User: Which surface of the target does this minibinder cover? The target is a RelE/ParE family toxin from a Parabacteroides type II toxin-antitoxin system.

Target sequence: MVEMKIQWLETAQEDLRQLRAYYIDNAGINATRKRIREITERVSLLSANPYLGKAEQELGRKTEQYRFLVCGDYKIYYYVKEQSIKIALLWDCRRNPKRLFDRLK

Starting binder: MNEEIVKKFKEEFEEEMKKAPEPLTKKEIIKKALKAFDETFAKSKNIPKGLDVLFDILEFTIEFLEKKKGPLTKEEAIKIFDKALEAYKKKLKQ

A model of the two together, with the target as the first chain:
């Protein structure tokens, strides 16, 4: 059994930083830490099961086949390329979904 | 190991204290610690383990700050942060 390497792309890292800033202002440090840990733990499941996430079908013919995991109010978008898992962005489901499609393009 | 990220967090916090006008409220010190956290996190290559280290130190810093009264000097803020670093190191020994 070979576990795939997980690479957090810069876009997803920035989304994590923005999530921290938002949650600290609204929920405090303990809740923020718990939320971030839930996200990173959910992502870690992919190394043994890269296709665990649901295929994103609304994007049509993107060059990468995006998949996502749901973690609370967030979707964690990723794709598999060259035996590596690329974590591409974190999306707050409470936001306008039109903006999600702009980010995935 | 975690020593590099701890050292970097300390350096970033001290840089924020150099810029700060005195006296500092507890809320202002927490904001500066969060900025140092973000700068250190941006340079971290070890997600999520590095993130837990930064959160541990931040939580100790806030805990110790809440025991103090009134505004603080830069030196007092740095001493509190250093106590948080020592508390983190003690936690590692379990």
């Amino acid at each position: 059994m070979v576990e795939m390497k997980i690479q957090w792309l810069e876009t997803a890292q920035e989304d994590l930083r923005q999530l921290r800033a938002y949650y600290i202002d609204n929920a405090g440090i303990n809740a923020t830490r718990k939320r971030i840990r839930e996200i990173t733990e959910r992502v870690s499941l992919l190394s043994a099961n890269p296709y665990l996430g649901k295929a994103e079908q609304e994007l049509g013919r993107k060059t990468e086949q995006y998949r996502f995991l749901v973690c609370g109010d967030y979707k964690i978008y990723y794709y598999v390329k060259e035996q590596s898992i690329k974590i591409a962005l974190l999306w707050d489901c409470r936001r306008n979904p039109k903006r999600l499609f702009d980010r995935l393009k | 190991m975690n020593e590099e990220i701890v050292k970097k967090f300390k350096e970033e916090f001290e840089e924020e204290m150099k810029k700060a006008p005195e006296p500092l409220t507890k809320k202002e010190i927490i904001k500066k610690a969060l900025k140092a956290f973000d700068e250190t996190f941006a340079k971290s290559k070890n997600i999520p383990k590095g993130l837990d280290v930064l959160f541990d130190i931040l939580e100790f810093t806030i805990e110790f700050l809440e025991k103090k009264k009134g505004p603080l000097t830069k030196e007092e803020a740095i001493k509190i942060f250093d106590k948080a670093l020592e508390a983190y190191k003690k936690k590692l020994k379990q």

Advisor: It covers a helical face where the target's hydrophobic L16, I24, I29 and I36 lie among the positively charged R17, R20, R33 and R37. The binder meets this face with helices 2 and 3. All structures and changes in binding described here come from calculation rather than experiment.

User: What happens in the first step, A42K/L58E/I80A?

Advisor: Predicted affinity falls. In the starting binder, L58 on helix 3 rests against target I29, loop residue A42 grazes target R17, and I80 on helix 4 has no stable target contact. The variant cannot be placed reliably. A carboxylate beside I29 may be costly, though the other mutations could contribute.

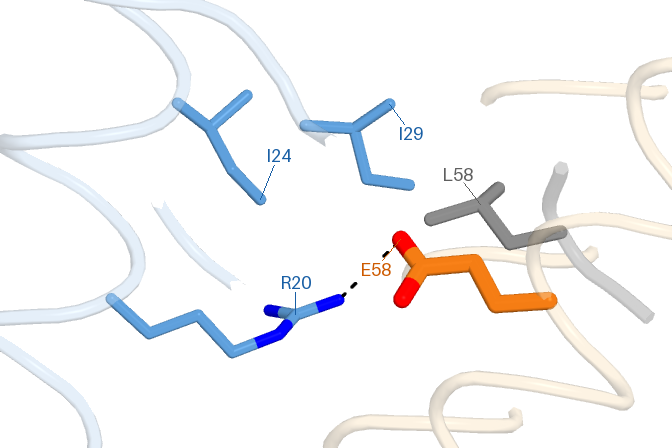
Binder mutation L58E near target R20, I24 and I29, with the old side chain gray, the new one orange and target residues blue. Each close-up shows one of several predicted models, with close polar atoms joined by dashes; the text counts only contacts that most of the models share.

User: What about L34W/D52W on the starting design?

Advisor: This pair is expected to reduce affinity. Binder L34 on helix 2 originally touches target I24, while D52 on helix 3 forms salt bridges with target R33 and R37. The bulky tryptophans may fit poorly, but their contacts are uncertain.

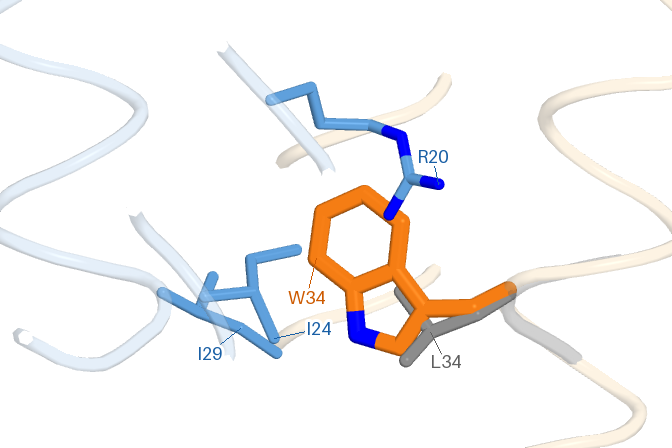
L34W near target R20, I24 and I29, with the variant overlaid on the earlier design's pose.

User: And I47S/F55Q?

Advisor: Predicted affinity falls sharply. Both sit on helix 3, where I47 meets target Q13 and F55 lies across target I29, R33 and I36. No dependable arrangement emerges for the variant, but the polar replacements plausibly remove useful nonpolar packing.

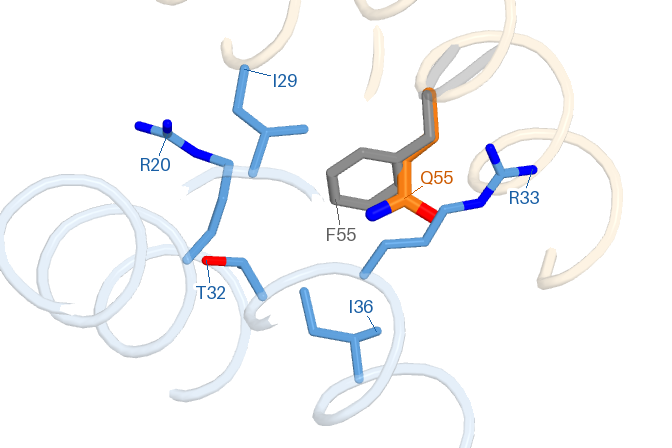
F55Q among target R20, I29, T32, R33 and I36, superimposed on the earlier design's pose.

User: How does L34I/I47H/F55D fare?

Advisor: It is computed to be strongly unfavorable, so the start remains the best design so far. The mutations alter the side chains facing target I24 and Q13 and swap the F55 ring for a short acid. Burying that charge near target I29 and I36 is a likely penalty, although the new contacts are unresolved and its effect is not isolated.

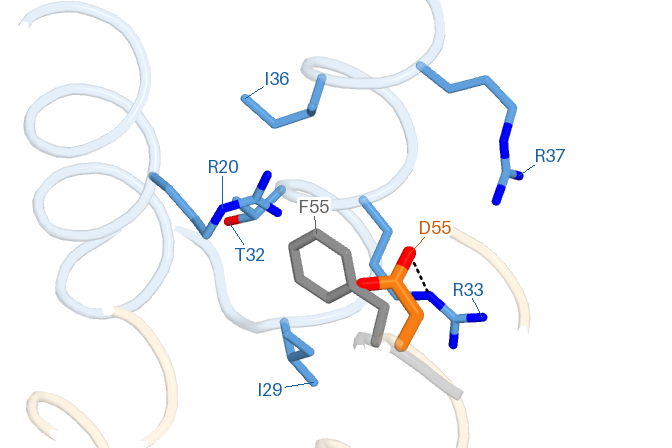
F55D with target R20, I29, T32, R33, I36 and R37.

User: What does K31R/S44F/I62A do?

Advisor: Predicted affinity rises, making this the best design so far. On helix 2, K31 has no consistent partner, whereas R31 forms a salt bridge with target D25. Loop position 44 makes no lasting target contact either way, and position 62 on helix 3 still only brushes target I29. Elsewhere, binder I30 gains contact with target I29, and binder L51 with target R20 and I36, while binder F41 leaves target L16 and R17. Both the charge pair and the repacking may help.

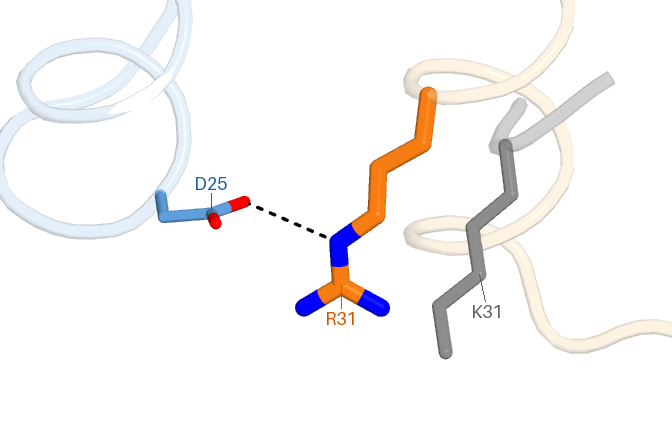
K31R beside target D25.

User: Building on that, what about D52S/E59I?

Advisor: It is predicted to be highly deleterious. These helix 3 acids pair with target arginines, D52 with R33 and R37, and E59 with R33. The variant's placement is uncertain, but neutralizing both probably leaves this positive patch poorly matched.

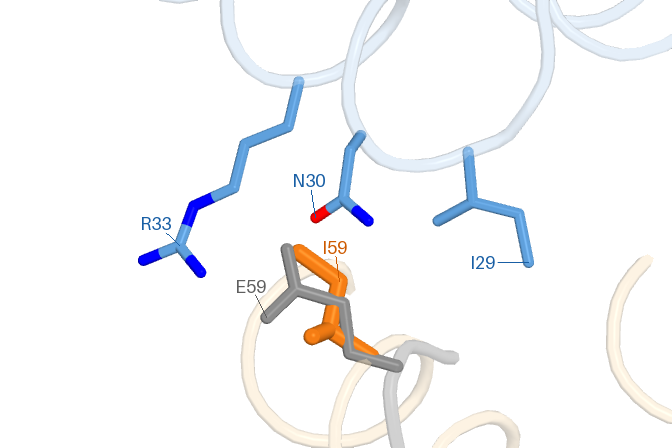
E59I near target I29, N30 and R33.

User: How does R31K/L51N compare?

Advisor: This step is expected to enhance affinity, and both mutations carry forward. The restored K31 keeps the salt bridge to target D25. On helix 3, N51 replaces leucine's packing against target R20 with a hydrogen bond while still touching target I36. Binder F55 also reaches target I24. A polar partner for R20 is a plausible source of the gain, though L51N is not tested alone.

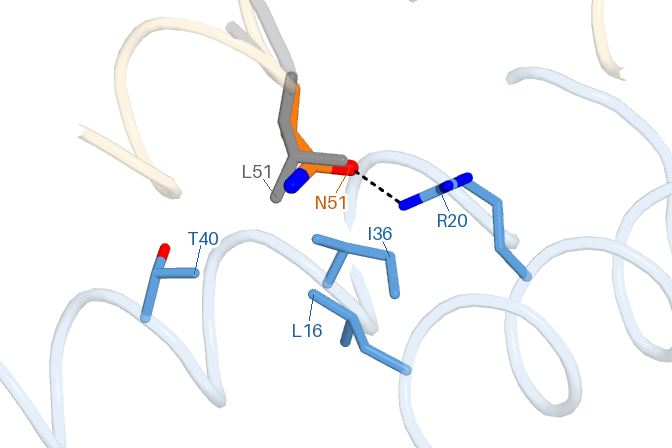
L51N among target L16, R20, I36 and T40.

User: What comes of L34D/I47L/V53L?

Advisor: Predicted affinity falls steeply. Binder L34 lies against target R20, A21 and I24; aspartate forms a salt bridge with R20 and stays beside I24 but loses A21. Leucine at binder 47 keeps target Q13 and trades W8 for L16, while position 53 on helix 3 has no regular partner before or after. Binder K31 gains packing with target D25, but the binder-to-target contacts P48–T40, D52–R37 and F55–I24 disappear. The new salt bridge apparently cannot repay these losses.

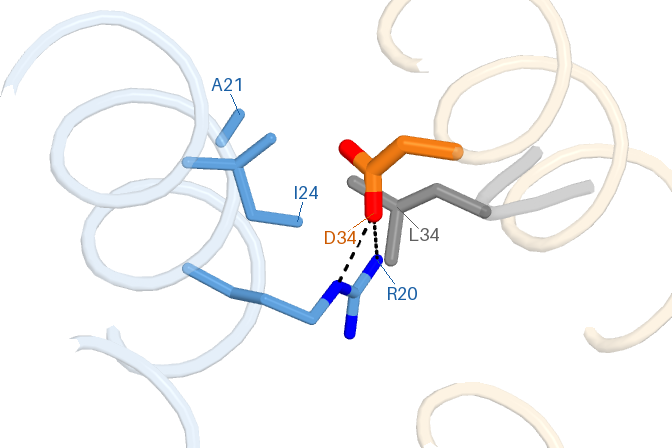
L34D beside target R20, A21 and I24.

User: And P48S/N51Q?

Advisor: The pair is predicted to be neutral and is not kept. At position 48 on helix 3, serine touches target T40 as proline does. Q51 preserves the hydrogen bond to target R20 and the contact with I36, and also reaches target L16. Preserving the existing interactions may explain the similar result.

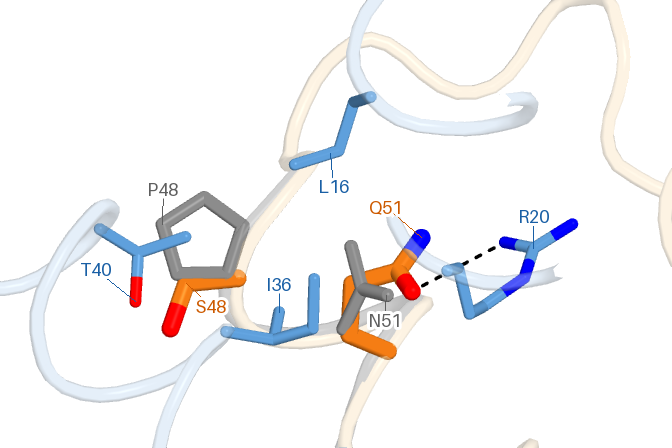
N51Q and P48S with target L16, R20, I36 and T40.

User: What is the effect of I47E/L54E?

Advisor: It is expected to reduce affinity greatly. Binder I47 contacts target W8 and Q13, but E47 finds no stable partner. Also on helix 3, position 54 goes from packing against target R20 to a salt bridge with it. The binder shifts, losing its I30 contact with target I29, its P48 contact with target T40 and its N51 hydrogen bond to R20. Even on a positive surface, acids seem a poor exchange for this packing.

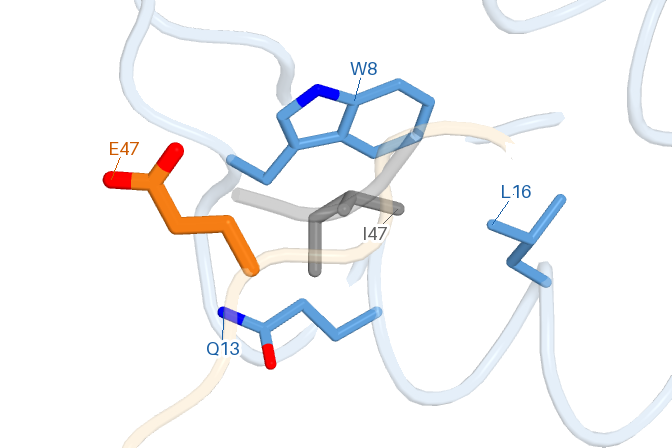
I47E near target W8, Q13 and L16.

User: How about V6L/D52E?

Advisor: This is computed to be favorable and becomes the best design so far. E52 retains the salt bridges to target R33 and R37 and adds packing against R37, perhaps thanks to its extra methylene. Binder K27 also gains packing and a salt bridge with target D25. Position 6 on helix 1 has no persistent target contact as valine or leucine, so any contribution is probably indirect.

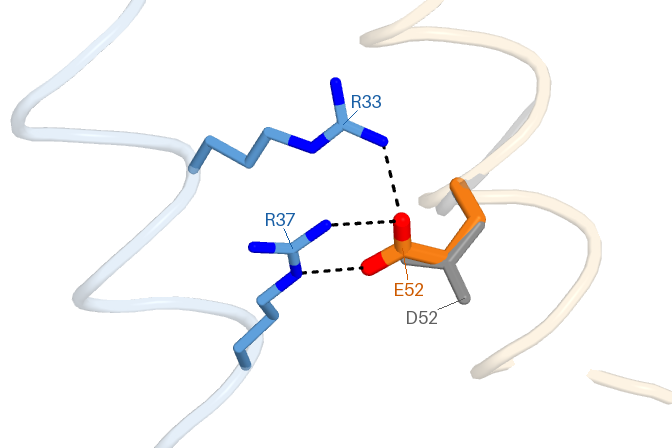
D52E with target R33 and R37.

User: From there, what does N51Q/E52M give?

Advisor: Predicted affinity is about the same, so N51 and E52 stay. Q51 again keeps target R20 and I36 and adds L16. M52 gives up the salt bridges but lies against target R33 and R37. Binder K27 loses target D25, and binder L34 loses target A21. Arginine has a nonpolar stem, so packing by a long, flexible side chain may substitute for charge at 52.

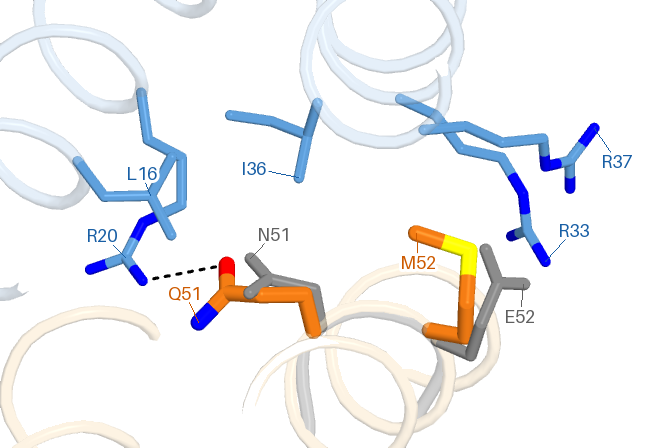
N51Q and E52M among target L16, R20, R33, I36 and R37.

User: What about K49I/L58M/L65A?

Advisor: These helix 3 mutations are together predicted to be deleterious. M58 keeps leucine's contact with target I29 and adds I24, while binder F55 loses I24. Positions 49 and 65 do not consistently engage the target in either form. Methionine may compete with F55, or L65A may loosen the binder's fold; the contacts do not settle it.

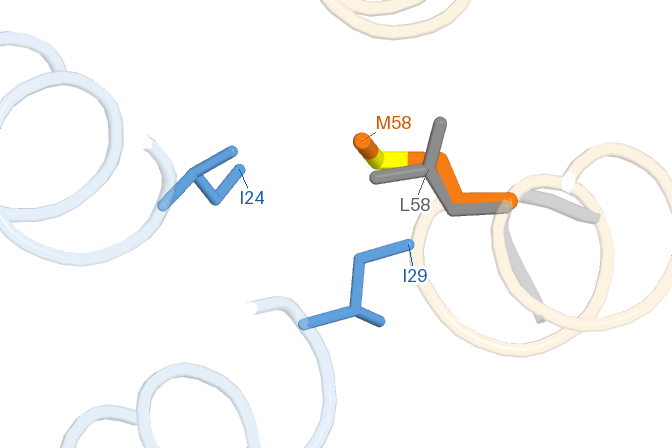
L58M beside target I24 and I29.

User: How does F37R/N51M turn out?

Advisor: It is computed to be very unfavorable. Target R20 normally rests against binder F37 on helix 2 and hydrogen bonds to N51. The variant has no trustworthy placement, but an arginine at 37 could repel R20, and methionine is a poor replacement for the hydrogen-bonding amide.

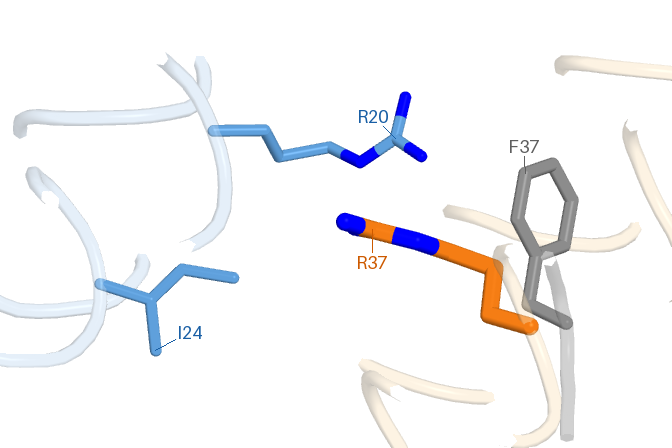
F37R near target R20 and I24, overlaid on the earlier design's pose.

User: And L34D/I47L, without V53L?

Advisor: Predicted affinity again falls sharply, so the loss does not require V53L. D34 touches target R20 and I24 and forms a salt bridge with R20, but loses A21. L47 keeps target W8 and Q13 and adds L16. The binder-to-target packing contacts F37–R20, E52–R37 and F55–I24 vanish. Since position 47 keeps its partners, the acid beside hydrophobic I24 is the likelier cause, though the mutations are never separated.

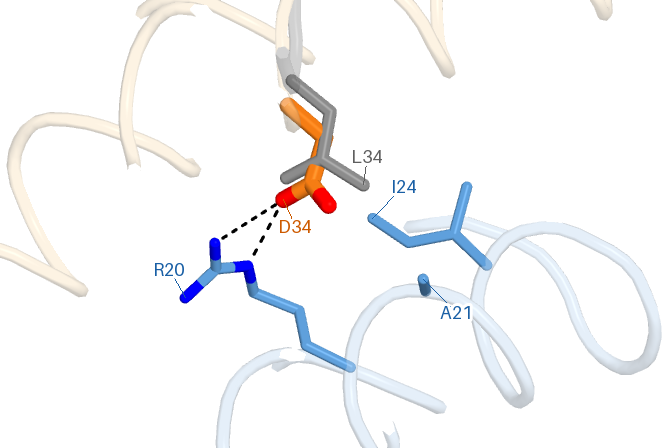
L34D with target R20, A21 and I24.

User: What happens with K27M/D38K/E52G?

Advisor: A large reduction in affinity is expected. Each mutation removes a salt-bridging side chain: on helix 2, K27 pairs with target D25 and D38 with target R20, while E52 pairs with target R33 and R37. The new contacts cannot be assigned, but lysine may repel R20, and glycine offers no side chain and may destabilize helix 3.

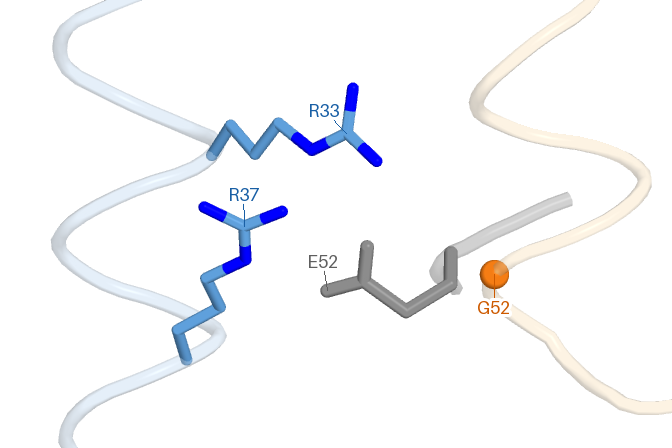
E52G near target R33 and R37, superimposed on the earlier design's pose.

User: Which design is best overall?

Advisor: The one carrying V6L/S44F/L51N/D52E/I62A. Its predicted affinity is far above that of the start, and its interface is modelled with confidence.

Final binder: MNEEILKKFKEEFEEEMKKAPEPLTKKEIIKKALKAFDETFAKFKNIPKGNEVLFDILEFTAEFLEKKKGPLTKEEAIKIFDKALEAYKKKLKQ

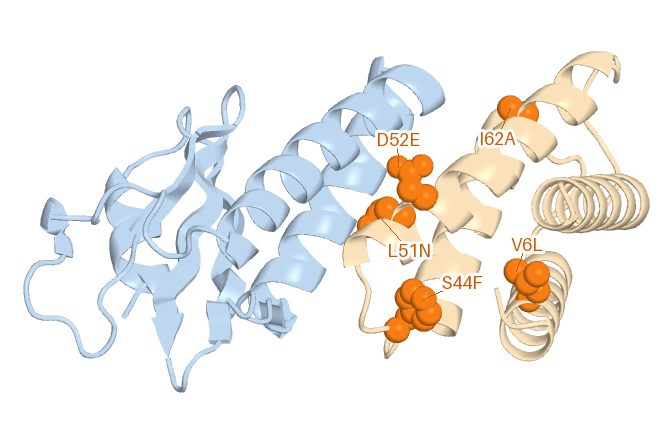
The whole final complex, with the target pale blue, the binder pale orange and side chains that differ from the start as orange spheres.

User: What does this target want from a binder?

Advisor: The predictions favor a hydrophobic center bordered by matching charges, although the mutations come in groups and individual roles are inferred. Aromatic F55 spans target R20, I24, I29, T32, R33 and I36. Around it, binder L34 covers target A21 and I24, binder I30 and L58 meet target I29, and binder I47 meets target W8 and Q13.

Target R20 is best served by mixed chemistry: packing from binder F37 and L54, an acid at 38 and an amide at 51. Binder lysines 27 and 31 complement target D25, while acids at 52, 56 and 59 face target R33, with E52 also reaching R37. Methionine at 52 and serine at 48 each appear tolerated alongside Q51.

The predictions disfavor combinations that put acids at binder 34, 47, 54, 55 or 58, polar replacements at 47 and 55, or positive charges at 37 or 38, as well as removing the acids at 52 and 59 together. Here they favor keeping hydrophobic packing over trading it for a new salt bridge.